Nanobody variants against glutathione S-transferase

The target is a glutathione S-transferase from Alphaproteobacteria: MKLIISTTSPYSRKCRVMVRELGLDGQVEEIESHPFDDDPELLAANPLGRVPCLVLDDGQAYTESALIADYLCEQAGDPWPRDWNDRRLEALGNGLLDLTVARRVEMVRDEGIQSDYWIGRRERGIMRAIDELEMAVGALDTPLAQGPLTMAVALSYMDFRYPESQWRAGRPHLKSLLEAWEARPSFKATPPPVGA

The starting nanobody, numbered sequentially along its chain: EVQLVESGGGVVQPGGSLRLSCAASGFTFSEYNMSWVRQAPGKGPEWVSSIYWFFHTRLYADSVKGRFTISRDNSKNTLYLQMNSLRPEDTALYYCAKEDNRTYELEYSSQGTLVTVSS

A model of the two together, with the target as the first chain:
Amino acid sequence: MKLIISTTSPYSRKCRVMVRELGLDGQVEEIESHPFDDDPELLAANPLGRVPCLVLDDGQAYTESALIADYLCEQAGDPWPRDWNDRRLEALGNGLLDLTVARRVEMVRDEGIQSDYWIGRRERGIMRAIDELEMAVGALDTPLAQGPLTMAVALSYMDFRYPESQWRAGRPHLKSLLEAWEARPSFKATPPPVGA
Amino acid sequence: EVQLVESGGGVVQPGGSLRLSCAASGFTFSEYNMSWVRQAPGKGPEWVSSIYWFFHTRLYADSVKGRFTISRDNSKNTLYLQMNSLRPEDTALYYCAKEDNRTYELEYSSQGTLVTVSS
Repeated sequence: MKLIISTTSPYSRKCRVMVRELGLDGQVEEIESHPFDDDPELLAANPLGRVPCLVLDDGQAYTESALIADYLCEQAGDPWPRDWNDRRLEALGNGLLDLTVARRVEMVRDEGIQSDYWIGRRERGIMRAIDELEMAVGALDTPLAQGPLTMAVALSYMDFRYPESQWRAGRPHLKSLLEAWEARPSFKATPPPVGA
Repeated sequence: EVQLVESGGGVVQPGGSLRLSCAASGFTFSEYNMSWVRQAPGKGPEWVSSIYWFFHTRLYADSVKGRFTISRDNSKNTLYLQMNSLRPEDTALYYCAKEDNRTYELEYSSQGTLVTVSS
């Protein structure tokens, strides 16, 4: 299998971490493609032009990190808990990624064309999501599930793109969750690039 | 109890500058988004500017962008609005407001500070 990724994409990072945690490293080859380069291999596999994209040996392609994540778990024999609480937390974590990435995309536009309305709206959503996730993490039995992994990837993305953020203030459960994931070889092997 | 007390208003000629201050108490100032809202005579309230605590984002109404600068000093629990290149249409009663972290509704000061730009 081939996993088309970008090292700056948090959605790609989630899948790269899962490949390592699930023991699938020997079965999955990582192919780097920045989506803005419009590489022909990426566009042939994914009409949305997005990463990550998983391409099977028979040519079948799966896109969207949530779908790829479920496929990878099945290939590893479903070792992680996947109750409706985990599904809910993963969905909120993916929504947090969506908001943080969309805010980043707006902030890299020329200053005179940035939308203050959309910046504010997305930031408010980020704050609500983080407060909800802080309350939920304290009840988790294990960090080894798609929900808490997605949260850790989102928080690490915030450290990468928003080093000025105050997300740790008043959020000891999320702080401890990210520290636990940062200690794992899978996170250490997939850092965002310096200076990107 | 939340208290917000503005100062720094006054009378200024067109093209002049003023700096408004808002002293805050009764809440953890550094953990809330803060806003300036103004009300001109005979008009409804108009949002002017906000400063968010989470990313330190500063946001402005189009009518003041490039002329006004919002800032905060968390060590002094104080919100500021630096107003440059003032115009007669900036004449208004200026209020600072605390934004609720859950509903995003604004809780205004009771007084405000009057800015008059003489024509």

Every verdict on binding here comes from computed structures and interface assessments, not from experiments.

Q: The binder's Tyr104 rests against the target's Arg124 and Arg128 and hydrogen-bonds to the Arg124 backbone. Would you keep the Tyr104 to Trp variant or drop it?

A: Either way; predicted binding hardly shifts, so the baseline retains Tyr104. Trp lies against the same arginines without the hydrogen bond, suggesting that a larger ring offers no net advantage.

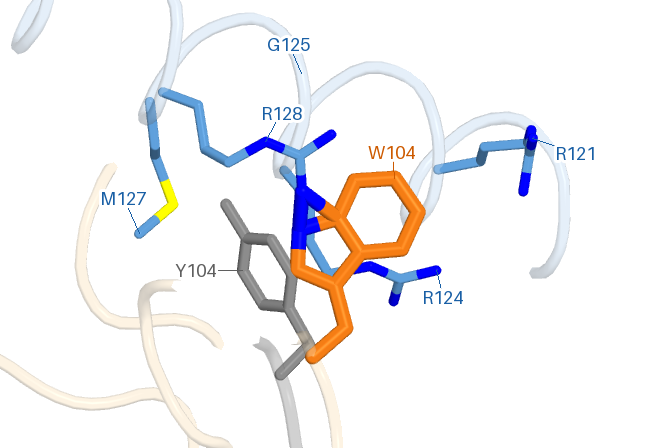
Tyr104 to Trp, with the old side chain gray, the new one orange and target residues including Arg124 and Arg128 blue. Here and below, any dashes link polar atoms that lie close in one sampled model; the discussion ignores those that don't recur across predictions.

Q: The binder's Tyr52 contacts the target's Gly120, Glu123 and Arg124, hydrogen-bonding to the last. Does Tyr52 to Leu damage binding?

A: It doesn't; predicted binding improves, and Leu52 enters the baseline. Leu touches only Glu123, while the binder's Arg102 gains a salt bridge to the target's Glu132. A compact nonpolar side chain may let the binder settle better against this helix.

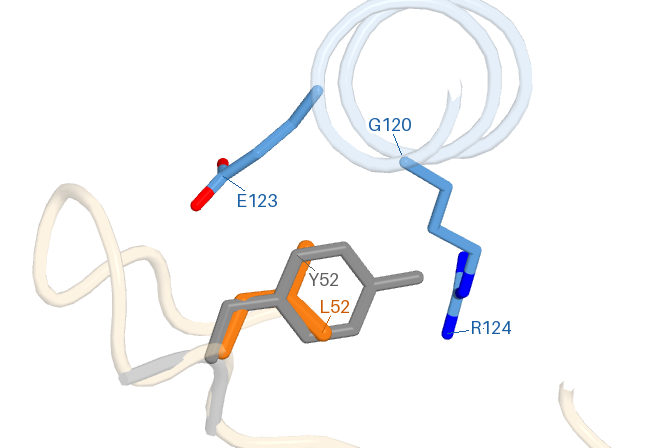
Tyr52 to Leu beside the target's Gly120, Glu123 and Arg124.

Q: The binder's His56 leans on Glu164 in a target loop and hydrogen-bonds to its backbone. Should I expect His56 to Leu to leave binding intact, or change it?

A: Expect it to stay about the same, so His56 remains. Leu only grazes the target's Gln166, and the binder's Tyr104 loses a hydrogen bond to the target's Arg128. The histidine's contacts seem to contribute little.

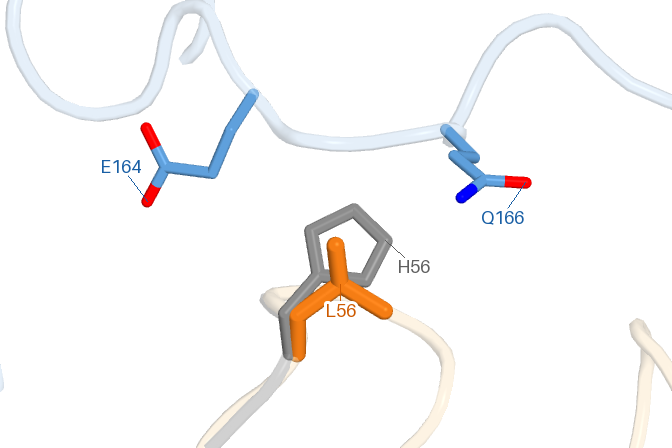
His56 to Leu near the target's Glu164 and Gln166.

Q: The binder's Tyr104 now lies against the target's Arg124 and Arg128, with hydrogen bonds to Arg128 and the Arg124 backbone. Would you keep Tyr104 to Asp or drop it?

A: Keep it; modelled binding improves, and Asp104 joins the baseline. Asp still touches Arg124 and forms a salt bridge with Arg128. Its negative charge plausibly suits this positive patch, though shedding the bulky ring may also help.

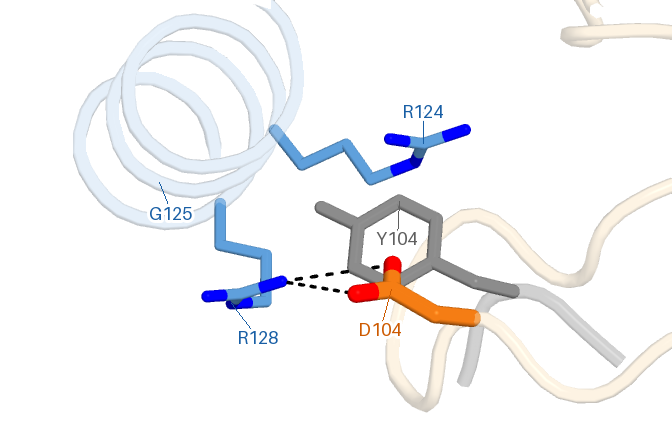
Tyr104 to Asp beside the target's Arg124, Gly125 and Arg128.

Q: The binder's Thr57 hydrogen-bonds to the target's Arg103 and Glu123. Does Thr57 to Arg harm binding?

A: It does; predicted binding suffers badly, and Thr57 stays. Arg lies against the target's Met107, Ile119 and Glu123 without those hydrogen bonds. The binder also loses the Phe55 backbone bond to Glu123 and the Leu59 contact with Ile119, although its Trp53 and Phe54 pick up the target's Gln166. A long, positive side chain probably fits poorly beside Arg103 and displaces its neighbours.

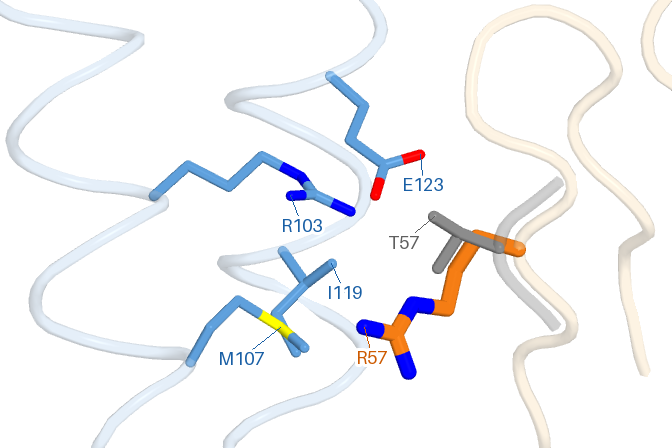
Thr57 to Arg among the target's Arg103, Met107, Ile119 and Glu123.

Q: In the baseline, His56 skims the target's Glu123 and Glu164, Thr57 hydrogen-bonds to its Arg103 and Glu123, and Glu99 forms a salt bridge with its Arg124. Should I expect His56 to Lys, Thr57 to Trp and Glu99 to Trp together to preserve binding, or change it?

A: Expect a large change for the worse; the baseline stands. The binder cannot be placed reliably, so there are no new contacts to read. Large rings may crowd these polar sites, but no single edit can be blamed.

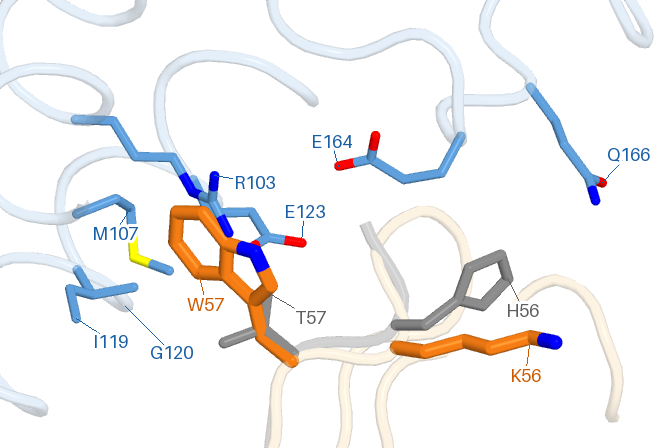
Thr57 to Trp and His56 to Lys, laid onto the baseline pose near the target's Arg103, Glu123 and Glu164.

Q: The binder's Ser50 brushes the target's Arg124, and Phe54 nestles among the target's Ile126, Met127, Ile130, Met158 and Trp167. The binder's Asp104 touches Arg124 and pairs with the target's Arg128. Would you keep or drop a variant combining Ser50 to Tyr, Phe54 to Tyr and Asp104 to Trp?

A: Drop it; predicted binding falls sharply, and no dependable bound arrangement emerges. All the edits add bulk, one brings a hydroxyl to a hydrophobic patch and another removes a charge pair. Any of these could contribute.

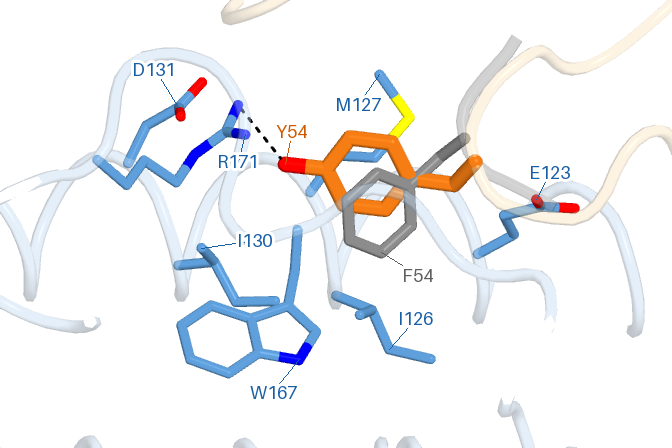
Phe54 to Tyr among the target's Ile126, Met127, Ile130 and Trp167.

Q: The binder's Asn33 sits against the target's Met127. Does Asn33 to Tyr damage binding?

A: It does; modelled binding suffers, so Asn33 stays. Tyr keeps Met127 and also reaches the target's Arg124. The contacts don't explain the loss, though the ring may be too bulky here.

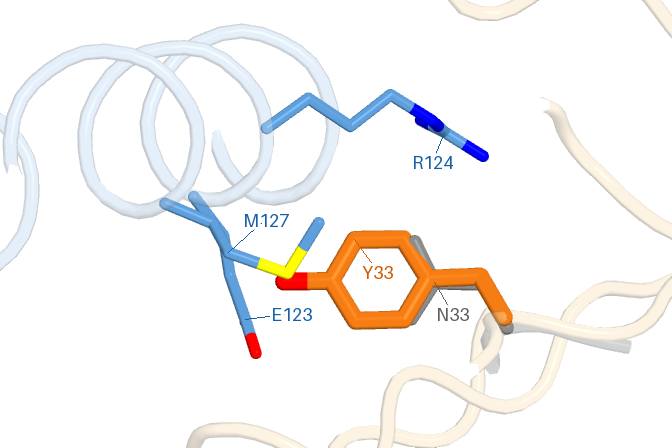
Asn33 to Tyr near the target's Glu123, Arg124 and Met127.

Q: Given the hydrogen bonds from the binder's Thr57 to the target's Arg103 and Glu123, should I expect Thr57 to Ser to leave binding intact, or change it?

A: It is predicted to leave binding intact, and the baseline keeps Thr57. Ser makes the same hydrogen bonds. Set beside the Arg variant, this suggests that a small side chain with a hydroxyl matters, while threonine's methyl group is dispensable.

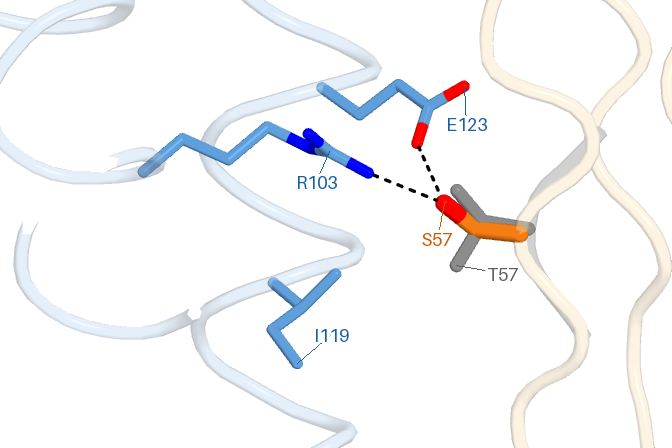
Thr57 to Ser beside the target's Arg103, Ile119 and Glu123.

Q: The binder's Leu59 rests on the target's Asp116 and Ile119. Would you keep Leu59 to Phe or drop it?

A: Drop it; computed binding worsens. Phe keeps those contacts and adds the target's Gly120, and the binder's Leu52 reaches the target's Arg124. However, the binder's Tyr60 loses its backbone hydrogen bond to Asp116, perhaps because the ring nudges this strand away from the helix.

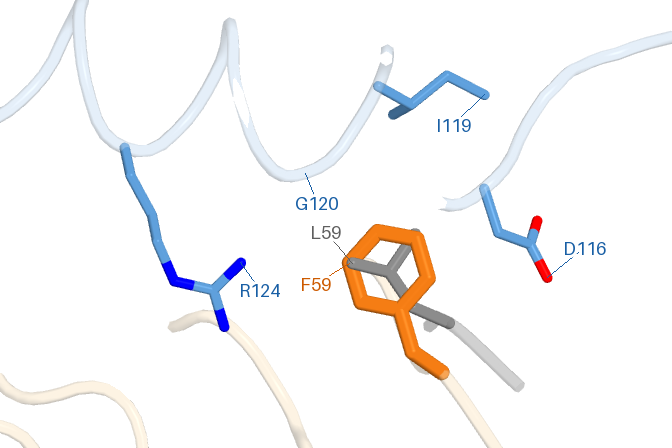
Leu59 to Phe beside the target's Asp116, Ile119 and Gly120.

Q: The binder's Asn101 has only faint contact with the target's Met127 and Arg128. Does Asn101 to Ile hurt binding?

A: It does; predicted binding weakens, and Asn101 remains. Ile merely skims the target's Arg128 and Asp131, while the binder's Ser50 gains a hydrogen bond to the target's Arg124. These contacts explain little, but a nonpolar group may be ill suited to such charged surroundings.

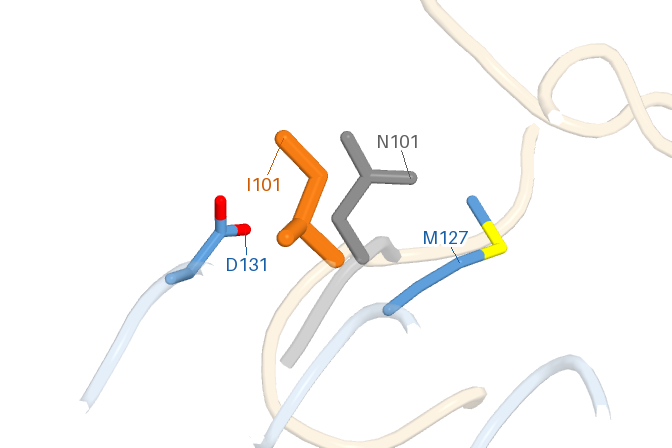
Asn101 to Ile near the target's Met127 and Asp131.

Q: The binder's Trp53 lies against the target's Met127. Should I expect Trp53 to Val to leave binding as it is, or change it?

A: Expect a change for the better, and Val53 enters the baseline. Val keeps the Met127 contact, and the binder's Phe54 now touches the target's Glu123 and makes a backbone hydrogen bond to it. The smaller side chain probably lets this loop sit closer to the helix.

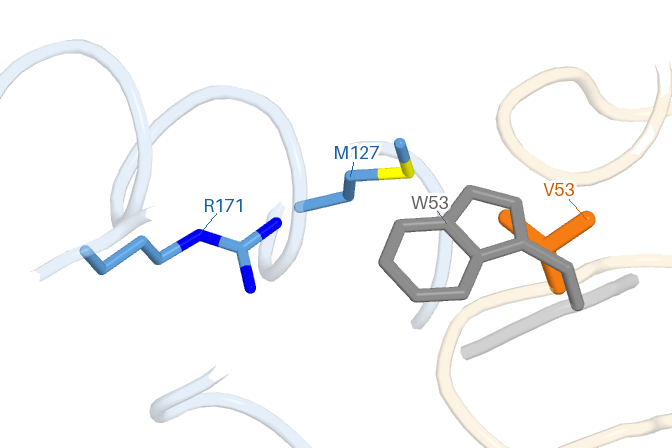
Trp53 to Val near the target's Met127 and Arg171.

Q: The binder's Phe54 contacts the target's Glu123, Ile126, Met127, Ile130, Met158 and Trp167. The binder's Arg58 grazes the target's Asp116, while Asp104 touches the target's Arg124 and forms a salt bridge with its Arg128. Would you keep or drop Phe54 to Leu, Arg58 to Lys and Asp104 to Gly together?

A: Keep them; predicted binding improves, and all three join the baseline. Leu54 meets the same residues, with a backbone hydrogen bond to the target's Ser165 instead of Glu123. Lys58 still only grazes Asp116, Gly104 makes no lasting contact, and the binder's Arg102 regains a salt bridge to the target's Glu132 that had lapsed. No edit can be credited alone, but the charge pair at position 104 appears dispensable in this combination.

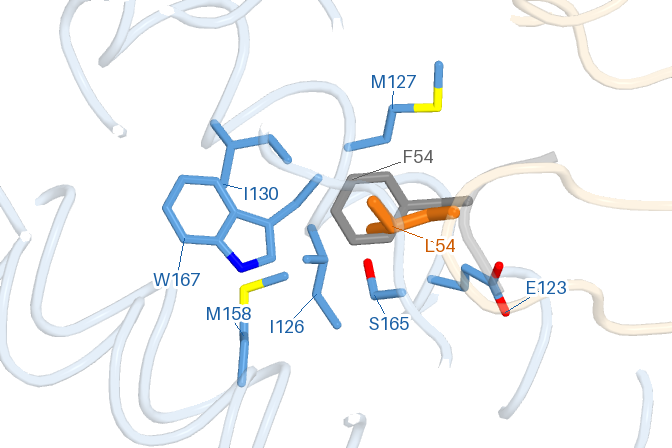
Phe54 to Leu among the target's Ile126, Met127, Ile130, Met158, Ser165 and Trp167.

Q: The binder's Leu54 occupies that hydrophobic patch, and its Phe55 lies against the target's Arg103, Glu123, Ile126, Met158, Tyr162 and Ser165. The binder's Leu59 covers the target's Asp116 and Ile119. Does combining Leu54 to Asn, Phe55 to Gln and Leu59 to Lys damage binding?

A: It does; predicted binding suffers severely, and the baseline is unchanged. No trustworthy placement on the target is found. Making all three positions polar probably strips out the interface's hydrophobic core, though their separate shares are unknown.

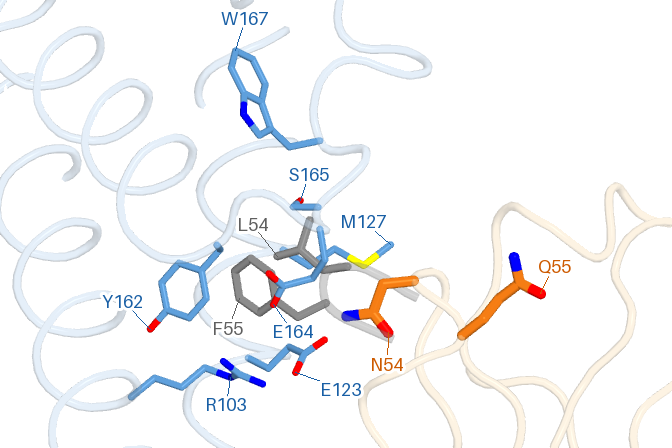
Leu54 to Asn and Phe55 to Gln, laid onto the baseline pose near the target's Glu123, Met127, Tyr162 and Trp167.

Q: The binder's Leu52 rests against the target's Glu123. Should I expect Leu52 to Asn to leave binding intact, or change it?

A: Expect it to become far worse, so Leu52 stays. Asn still touches Glu123, but the binder's Ser50 loses its hydrogen bond to the target's Arg124, and Leu54 loses contact with the target's Glu123 and Ile126. New contacts from the binder's Asn33, Leu54 and Thr57 do not compensate. Since Asn is close to Leu in size, nonpolar character seems to be what helps seat the loop.

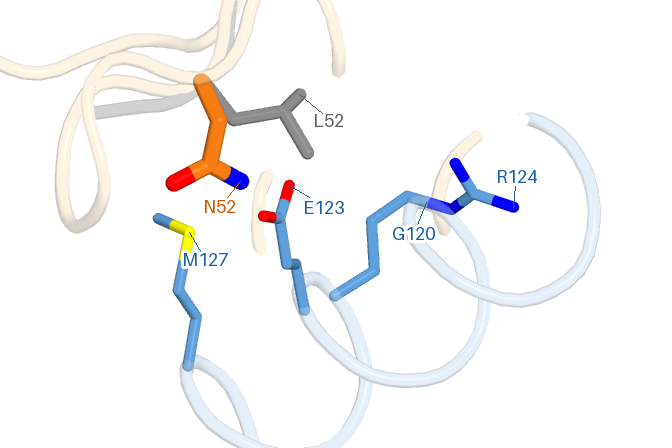
Leu52 to Asn beside the target's Gly120, Glu123, Arg124 and Met127.

The best design overall carries Tyr52 to Leu, Trp53 to Val, Phe54 to Leu, Arg58 to Lys and Tyr104 to Gly. Its interface is modelled with confidence, and it is predicted to bind far better than the start.

Its sequence is: EVQLVESGGGVVQPGGSLRLSCAASGFTFSEYNMSWVRQAPGKGPEWVSSILVLFHTKLYADSVKGRFTISRDNSKNTLYLQMNSLRPEDTALYYCAKEDNRTGELEYSSQGTLVTVSS

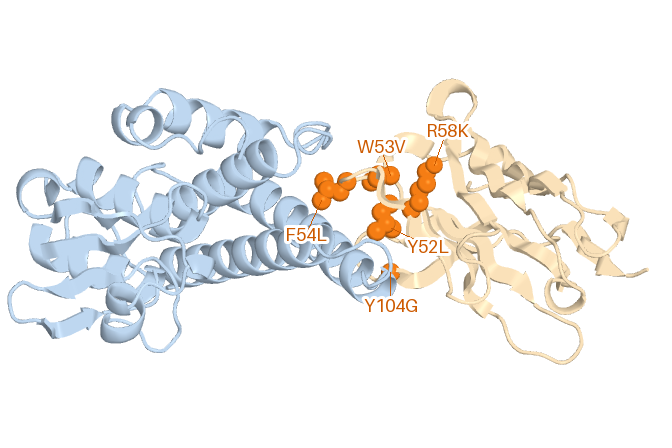
The whole final complex, with the target pale blue, the binder pale orange and side chains that differ from the start as orange spheres.

The predictions favor a hydrophobic centre, with the binder's Leu54 and Phe55 covering the target's Ile126, Met127, Ile130, Met158, Tyr162 and Trp167. Around it they prefer modest aliphatic side chains to aromatic rings: Leu at binder positions 52 and 59, and Val at 53.

They also favor Thr or Ser at binder position 57, hydrogen-bonded to the target's Arg103 and Glu123. The best design has salt bridges from its Lys65, Glu99 and Arg102 to the target's Asp116, Arg124 and Glu132 respectively, though none is tested alone. Binder position 56 tolerates Leu, and 104 does well with Asp or, in combination, Gly.

On the binder, the predictions argue against Arg at 57, Asn at 52, Tyr at 33, Phe at 59 and Ile at 101. They also disfavor adding several large rings at once, or making positions 54, 55 and 59 polar together.